The target is a DUF6262 family protein from Streptomyces, and the sequence used may be just one of its domains. The binding site is helical and mixes hydrophobic side chains with many charged ones.

Target sequence: MSTRAGRRGPGGSGSDPARNRHEYTRAKAIQALHEIDAAGMAVTFDAVARAADVSRSWLYTQPDLRAEIERLQAEQQRASADPVPALQQAL

Starting design, a 93-residue minibinder: PSSREEVREGLRALLRLLERLRRDGAIVENLYAFLASATRSSLGEELSFAELFRRFARLVRYAELAVPPEHKEKYRGEFEALKRVVEEVARRN

Computed backbone of the complex, before any changes:
């Protein structure tokens, strides 16, 4: 019973545990995607899933994450097959 | 202003948007910390223009991704303004 109530402090609106867990899972995936991309590693669903400790299936259920992973994969494939200036690739 | 300075102003605007997302509860705290740190690092490091611009364009997308789907419409205008800067700078360079 001695758990510090302060962890639930004034910012506790939206405190549904299942929703909070879902939001943290999304955050892990976004951070993993950023880190893979920044390191120059191949951006793939398998790599993001492993780095974020989530399933590929779960990633497919997230439309915005899925679209961004697919976009970066296509960009990397174009860069390796036809190395154009990086600014054009980033669009 | 030069294209480099426009990108730097865009990064500062992105940092302000990230801080607003945090205040509004529209971004998970550790993801805010990560993206804000990456944005500040891009401003503080000596980078080629190409790398500075690449980081800016990527960070705009990751910040938009970080907004929960049910809240994305609320910030759409701010993200579209940043994306317009990305597009205009790319067209000129």
């Amino acid at each position: 019973m001695s758990t510090r109530a302060g962890r639930r402090g004034p910012g506790g609106s939206g405190s549904d545990p299942a929703r909070n867990r879902h939001e943290y899972t999304r955050a892990k995936a976004i951070q993993a995607l950023h880190e893979i991309d920044a390191a120059g590693m191949a951006v793939t669903f398998d790599a993001v899933a492993r780095a974020a400790d989530v399933s590929r299936s779960w990633l497919y259920t997230q439309p915005d994450l899925r679209a961004e992973i697919e976009r970066l994969q296509a960009e990397q494939q174009r860069a390796s097959a036809d190395p154009v200036p990086a600014l054009q690739q980033a669009l | 202003p030069s294209s480099r300075e426009e990108v730097r102003e865009g990064l500062r605007a992105l940092l302000r948007l990230l801080e607003r997302l945090r205040r509004d509860g529209a971004i998970v705290e550790n993801l805010y910390a990560f993206l804000a740190s990456a944005t500040r690092s891009s401003l503080g490091e000596e980078l080629s223009f190409a790398e500075l611009f690449r980081r800016f364009a990527r960070l705009v997308r990751y910040a938009e991704l970080a907004v929960p789907p049910e809240h994305k419409e609320k910030y759409r205008g701010e993200f579209e303004a940043l994306k317009r800067v990305v597009e205009e700078v790319a067209r000129r360079n």

Every structure and outcome here comes from computational prediction, and none has been confirmed by experiment. All mutations are in the binder, and each variant is compared with the current lead, the best design up to that point.

## Alanine at position 30

What does p.Asn30Ala do in the binder's second helix? It is computed to be neutral. Asn30 only grazes target Tyr24 and Gln31, and alanine makes no lasting contact, so the amide apparently contributes little. The starting design remains the lead.

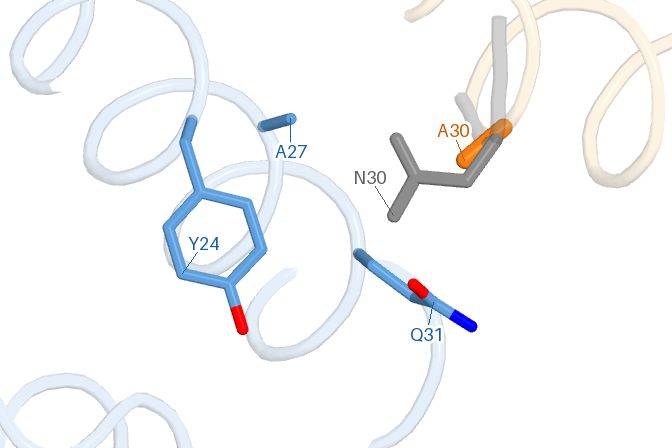
The p.Asn30Ala site near target Tyr24, Ala27 and Gln31, with the old side chain in gray, the new one in orange and target residues in blue. Dashes in these pictures mark polar contacts in a single prediction; some don't hold up in repeat predictions, and the text doesn't count them.

## Tryptophan at position 66

How does p.Ala66Trp fare in the third helix? It underperforms badly in silico and is dropped. Ala66 just brushes target Ile30, whereas the variant cannot be placed on the target with confidence. The indole ring may be too large for this spot, though no reliable contacts are available to show it.

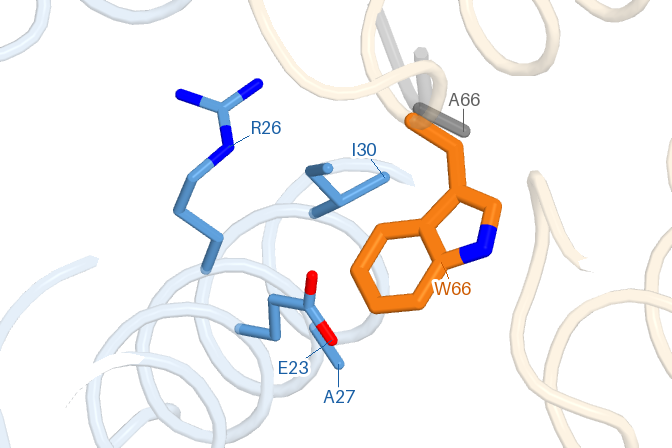
The p.Ala66Trp site with target Glu23, Arg26, Ala27 and Ile30.

## Tryptophan at position 58

What follows from p.Arg58Trp, in the same helix? The mutation is computed to be strongly unfavorable and is discarded. Arg58 lies against target Leu72 and forms salt bridges with Asp37 and Glu75. Tryptophan only rests on target His34, and the pose shifts. Binder Arg61 picks up a salt bridge to target Asp37 while binder Arg54 loses its own. A neutral ring seems a poor substitute for a cation between two carboxylates.

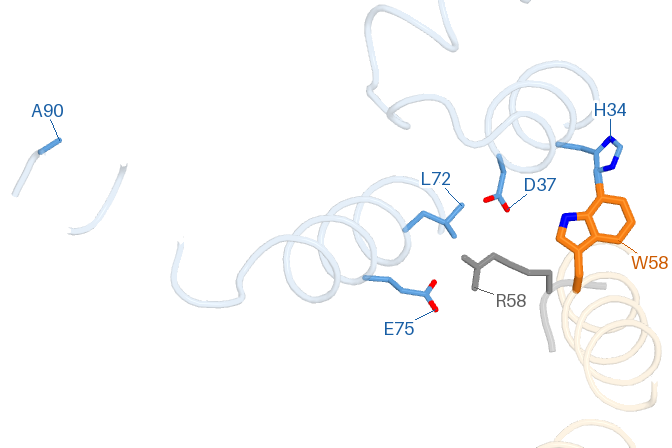
The p.Arg58Trp site with target His34, Asp37, Leu72 and Glu75.

## Serine at position 50

Does p.Ala50Ser, also in the third helix, make a difference? It is computed to have essentially no effect, and the lead stands. Both side chains merely skim target Leu87, so the added hydroxyl appears to find no useful partner.

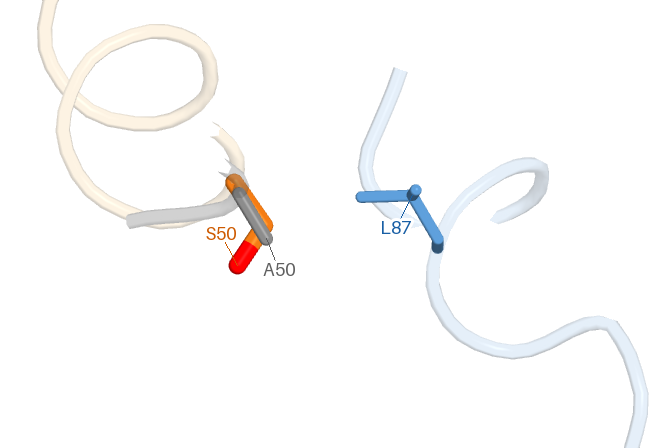
The p.Ala50Ser site beside target Leu87.

## Glutamine at position 93

What about p.Asn93Gln at the binder's C-terminus? The variant ties with the lead in silico and is not kept. The longer glutamine settles against target Leu87, which asparagine hardly reaches, but this peripheral contact seems to count for little.

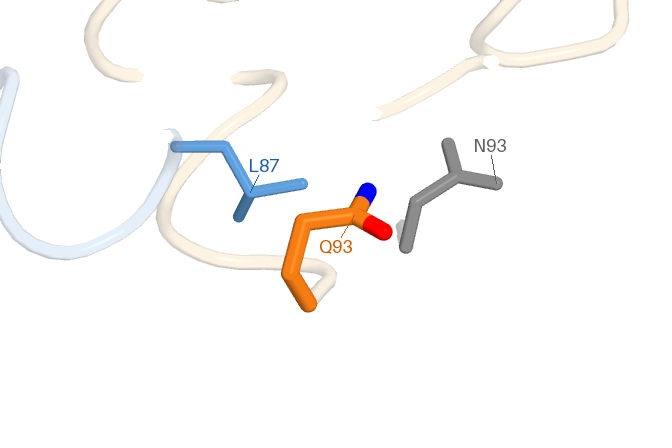
The p.Asn93Gln site beside target Leu87.

## Leucine at position 62

How does p.Tyr62Leu affect the third helix's grip? It is computed to be unfavorable, so tyrosine stays. Tyr62 lies against target Leu33, His34 and Asp37 and hydrogen-bonds to Asp37. Leucine touches target Ile30 and His34 but has no polar group to offer, and binder Arg58 loses its salt bridge to target Glu75. Hydrophobic contact alone is probably insufficient here.

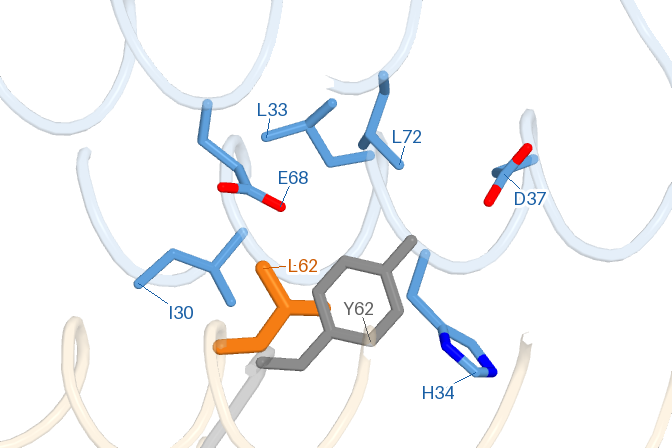
The p.Tyr62Leu site with target Ile30, Leu33, His34 and Asp37.

## Tyrosine at position 58

What is the effect of p.Arg58Tyr? It underperforms in silico, though less severely than tryptophan, and Arg58 is retained. Tyrosine contacts target His34, Asp37 and Ala38 but gives up both of arginine's salt bridges. Binder Arg54 again loses its bridge to target Asp37. Together, the two aromatic variants suggest that positive charge matters at this position.

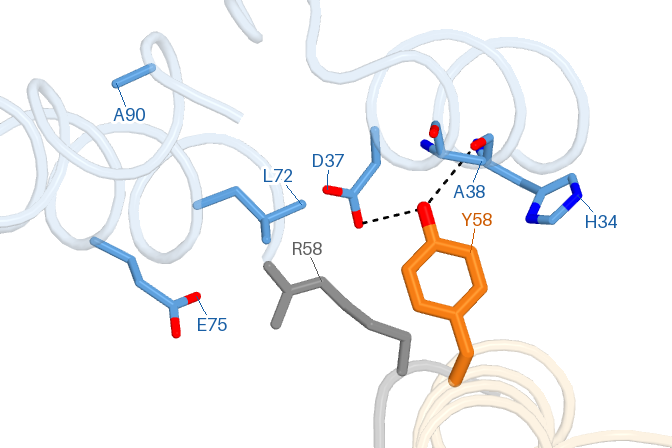
The p.Arg58Tyr site with target His34, Asp37, Ala38, Leu72 and Glu75.

## Aspartate at position 65

Where does p.Leu65Asp leave the design? It is computed to be highly unfavorable and is set aside. Binder Leu65, in the third helix, nestles among target Ile30, Asp64, Leu65 and Glu68, while its backbone hydrogen-bonds to target Arg26. The variant has no dependable pose. Aspartate removes hydrophobic surface and would bring negative charge near two acidic residues, and either could be responsible.

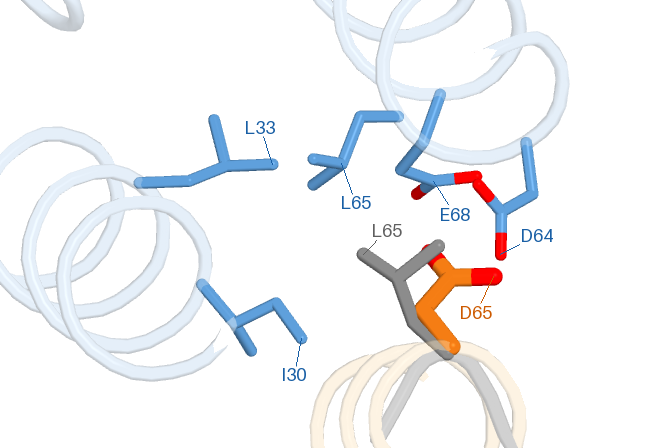
The p.Leu65Asp variant laid onto the earlier design's pose, with target Ile30, Leu33, Asp64, Leu65 and Glu68.

## Alanine at position 69

What happens with p.Pro69Ala at the start of the fourth helix? The variant outperforms in silico and becomes the current lead. Pro69 rests on target Arg26, whereas alanine has no steady partner. Elsewhere, binder Pro68 gains contact with target Glu23 and binder Phe34 with target Ile30, while binder Lys72 stops packing against target Asp64. Removing a rigid proline may let the neighboring loop settle differently, but the contacts do not fully explain the gain.

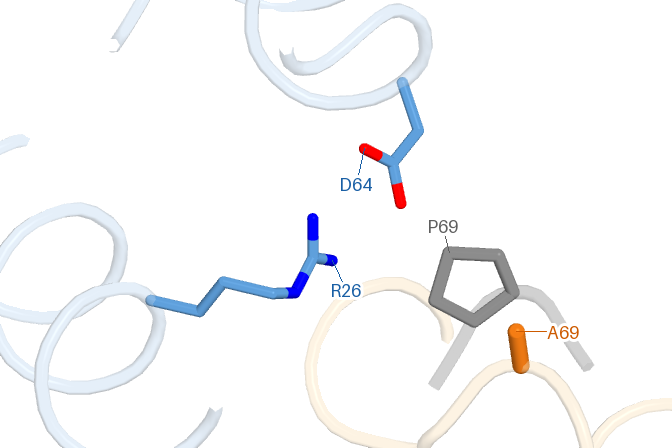
The p.Pro69Ala site with target Arg26 and Asp64.

## Lysine at position 31

How does p.Leu31Lys play out in the second helix? It underperforms by a wide margin in silico, and leucine is kept. Leu31 covers target Ala27 and Ile30. Lysine still touches Ala27 and forms a salt bridge with target Glu23, but it leaves Ile30 and approaches the positively charged target Arg26. The new ion pair apparently cannot offset the lost hydrophobic contact and the repulsion.

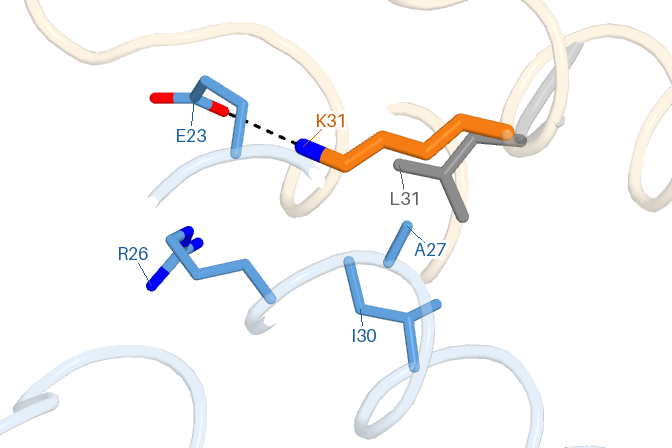
The p.Leu31Lys site with the old binder laid onto the new pose, showing target Glu23, Arg26, Ala27 and Ile30.

## Arginine at position 62

What does p.Tyr62Arg bring? It is computed to be favorable and joins Ala69 in the current lead. Arginine keeps tyrosine's contacts with target Leu33 and His34, turns the hydrogen bond to Asp37 into a salt bridge, and adds a hydrogen bond to His34. These extra polar interactions plausibly account for the improvement, consistent with the poorer showing of leucine.

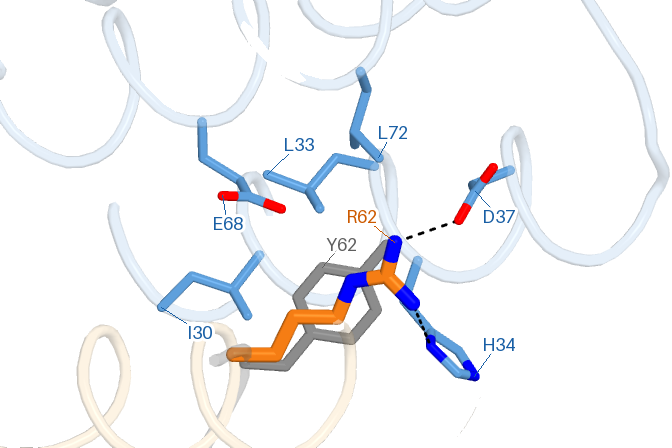
The p.Tyr62Arg site with target Leu33, His34, Asp37 and Glu68.

## Histidine at position 54

Does p.Arg54His in the third helix change the picture? It is computed to be about neutral, so Arg54 remains. The salt bridge to target Asp37 disappears, and histidine finds no stable contact. Binder Arg58 now packs against that aspartate, and binder Arg62 gains a bridge to target Glu68. These adjustments may compensate, making Arg54 dispensable in this background.

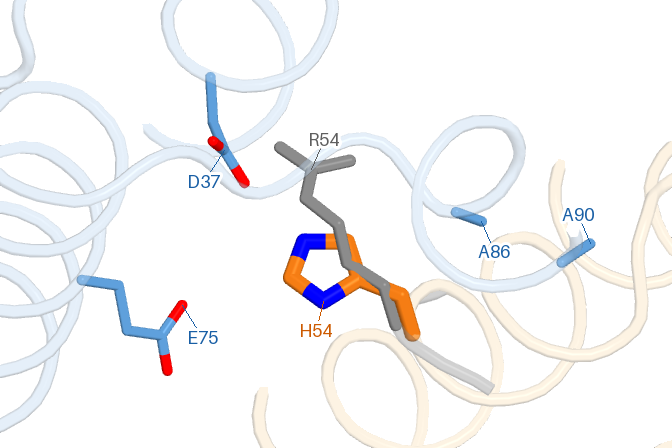
The p.Arg54His site with target Asp37 and Glu75.

## Histidine at position 62

How does p.Arg62His compare? It outperforms in silico, and His62 is carried forward. Histidine keeps arginine's contact with target Leu33 and its hydrogen bond to His34, but trades the Asp37 salt bridge for packing and a hydrogen bond with target Glu68. Meanwhile, binder Arg54 gains a hydrogen bond to the backbone of target Asp37, and binder Arg58 packs against that residue. The compact ring may link His34 and Glu68 while leaving Asp37 to the neighboring arginines.

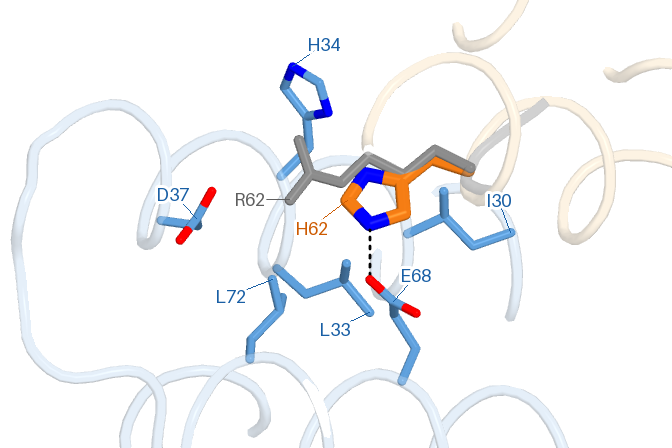
The p.Arg62His site with target Leu33, His34, Asp37 and Glu68.

## Tryptophan at position 66, with His62 and Ala69

What does p.Ala66Trp do in this background? Once more it is computed to be strongly unfavorable, and alanine stays. This time there is a pose to inspect: tryptophan lies on target Ala27 and Ile30, where alanine only grazes Ile30, and binder Val28 loses its contact with Ala27. The ring probably crowds a surface that the binder already covers.

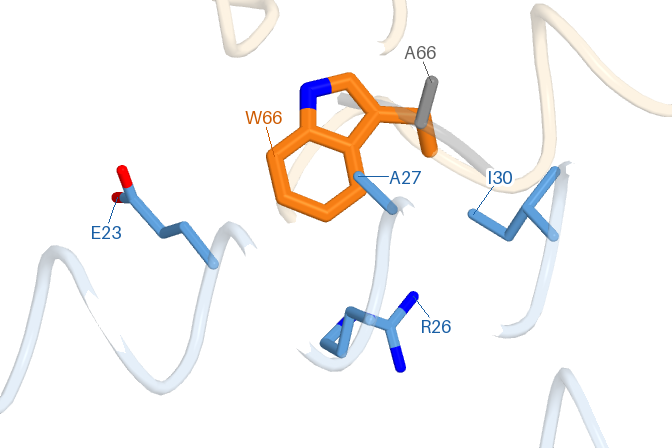
The p.Ala66Trp site in the updated design, with target Glu23, Arg26, Ala27 and Ile30.

## Aspartate at position 68

What comes of p.Pro68Asp in the loop before the fourth helix? The variant performs on par with the lead in silico and is not adopted. Aspartate touches target Glu23 as proline does, and the backbone of binder Ala69 gains a hydrogen bond to that glutamate. The loop seems tolerant, even of an acid beside an acid.

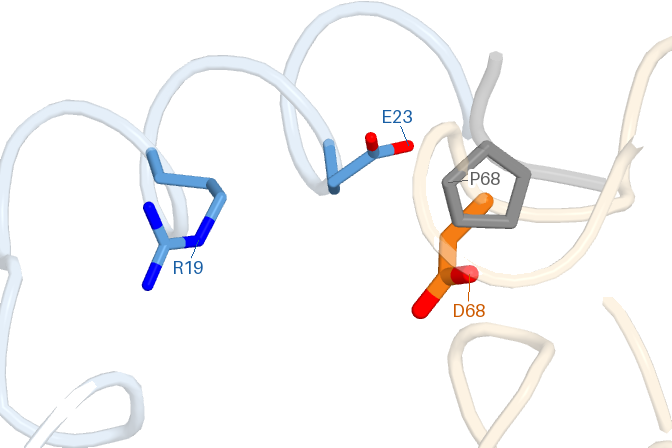
The p.Pro68Asp site with target Arg19 and Glu23.

## Glycine at position 65

How does the design respond to p.Leu65Gly? It underperforms severely in silico and is not retained. Glycine strips away the side chain that sits against target Ile30, Asp64, Leu65 and Glu68, and no trustworthy pose emerges. Since glycine adds no charge, lost hydrophobic packing is the likeliest cause shared with the aspartate variant, although both residues can also weaken a helix.

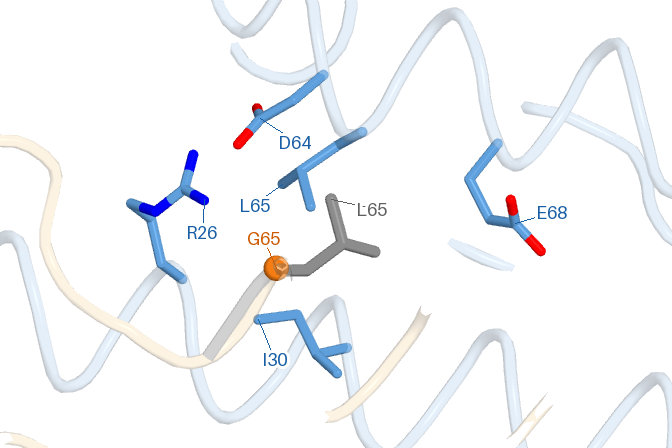
The p.Leu65Gly variant laid onto the earlier design's pose, with target Arg26, Ile30, Asp64, Leu65 and Glu68.

## What the target asks of a binder

The best design overall is p.Tyr62His + p.Pro69Ala relative to the start. It far outperforms the starting design in silico, and its interface is predicted with confidence.

Final sequence: PSSREEVREGLRALLRLLERLRRDGAIVENLYAFLASATRSSLGEELSFAELFRRFARLVRHAELAVPAEHKEKYRGEFEALKRVVEEVARRN

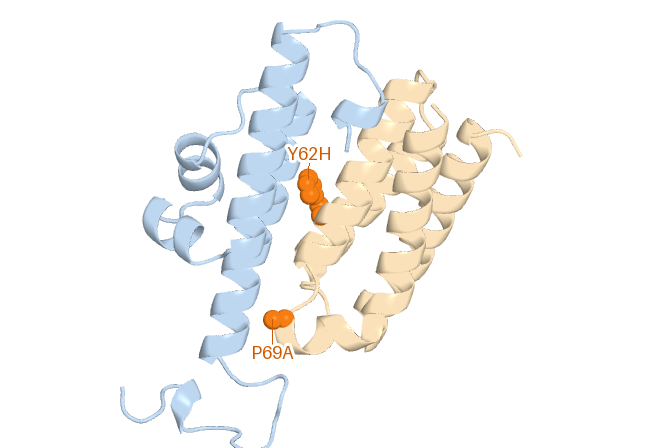
The final complex, with the target in pale blue, the binder in pale orange and the side chains that differ from the start as orange spheres.

The predictions favor hydrophobic side chains around target Ile30, supplied by binder Leu31 and Leu65, with a small residue at binder position 66. At binder position 58 they favor arginine, which pairs with target Asp37 and Glu75. Binder position 62 does best with a side chain that both packs and hydrogen-bonds: histidine, reaching target His34 and Glu68, leads arginine, tyrosine and leucine in that order. Alanine is preferred to proline at binder position 69.

The changes tried at binder positions 30, 50, 54, 68 and 93 make little computed difference. Binder Val28, Phe34, Arg61 and Glu70 also contact the target, but their importance is untested. The models argue against lysine at binder position 31, aromatic rings at 58, leucine at 62, aspartate or glycine at 65, and tryptophan at 66.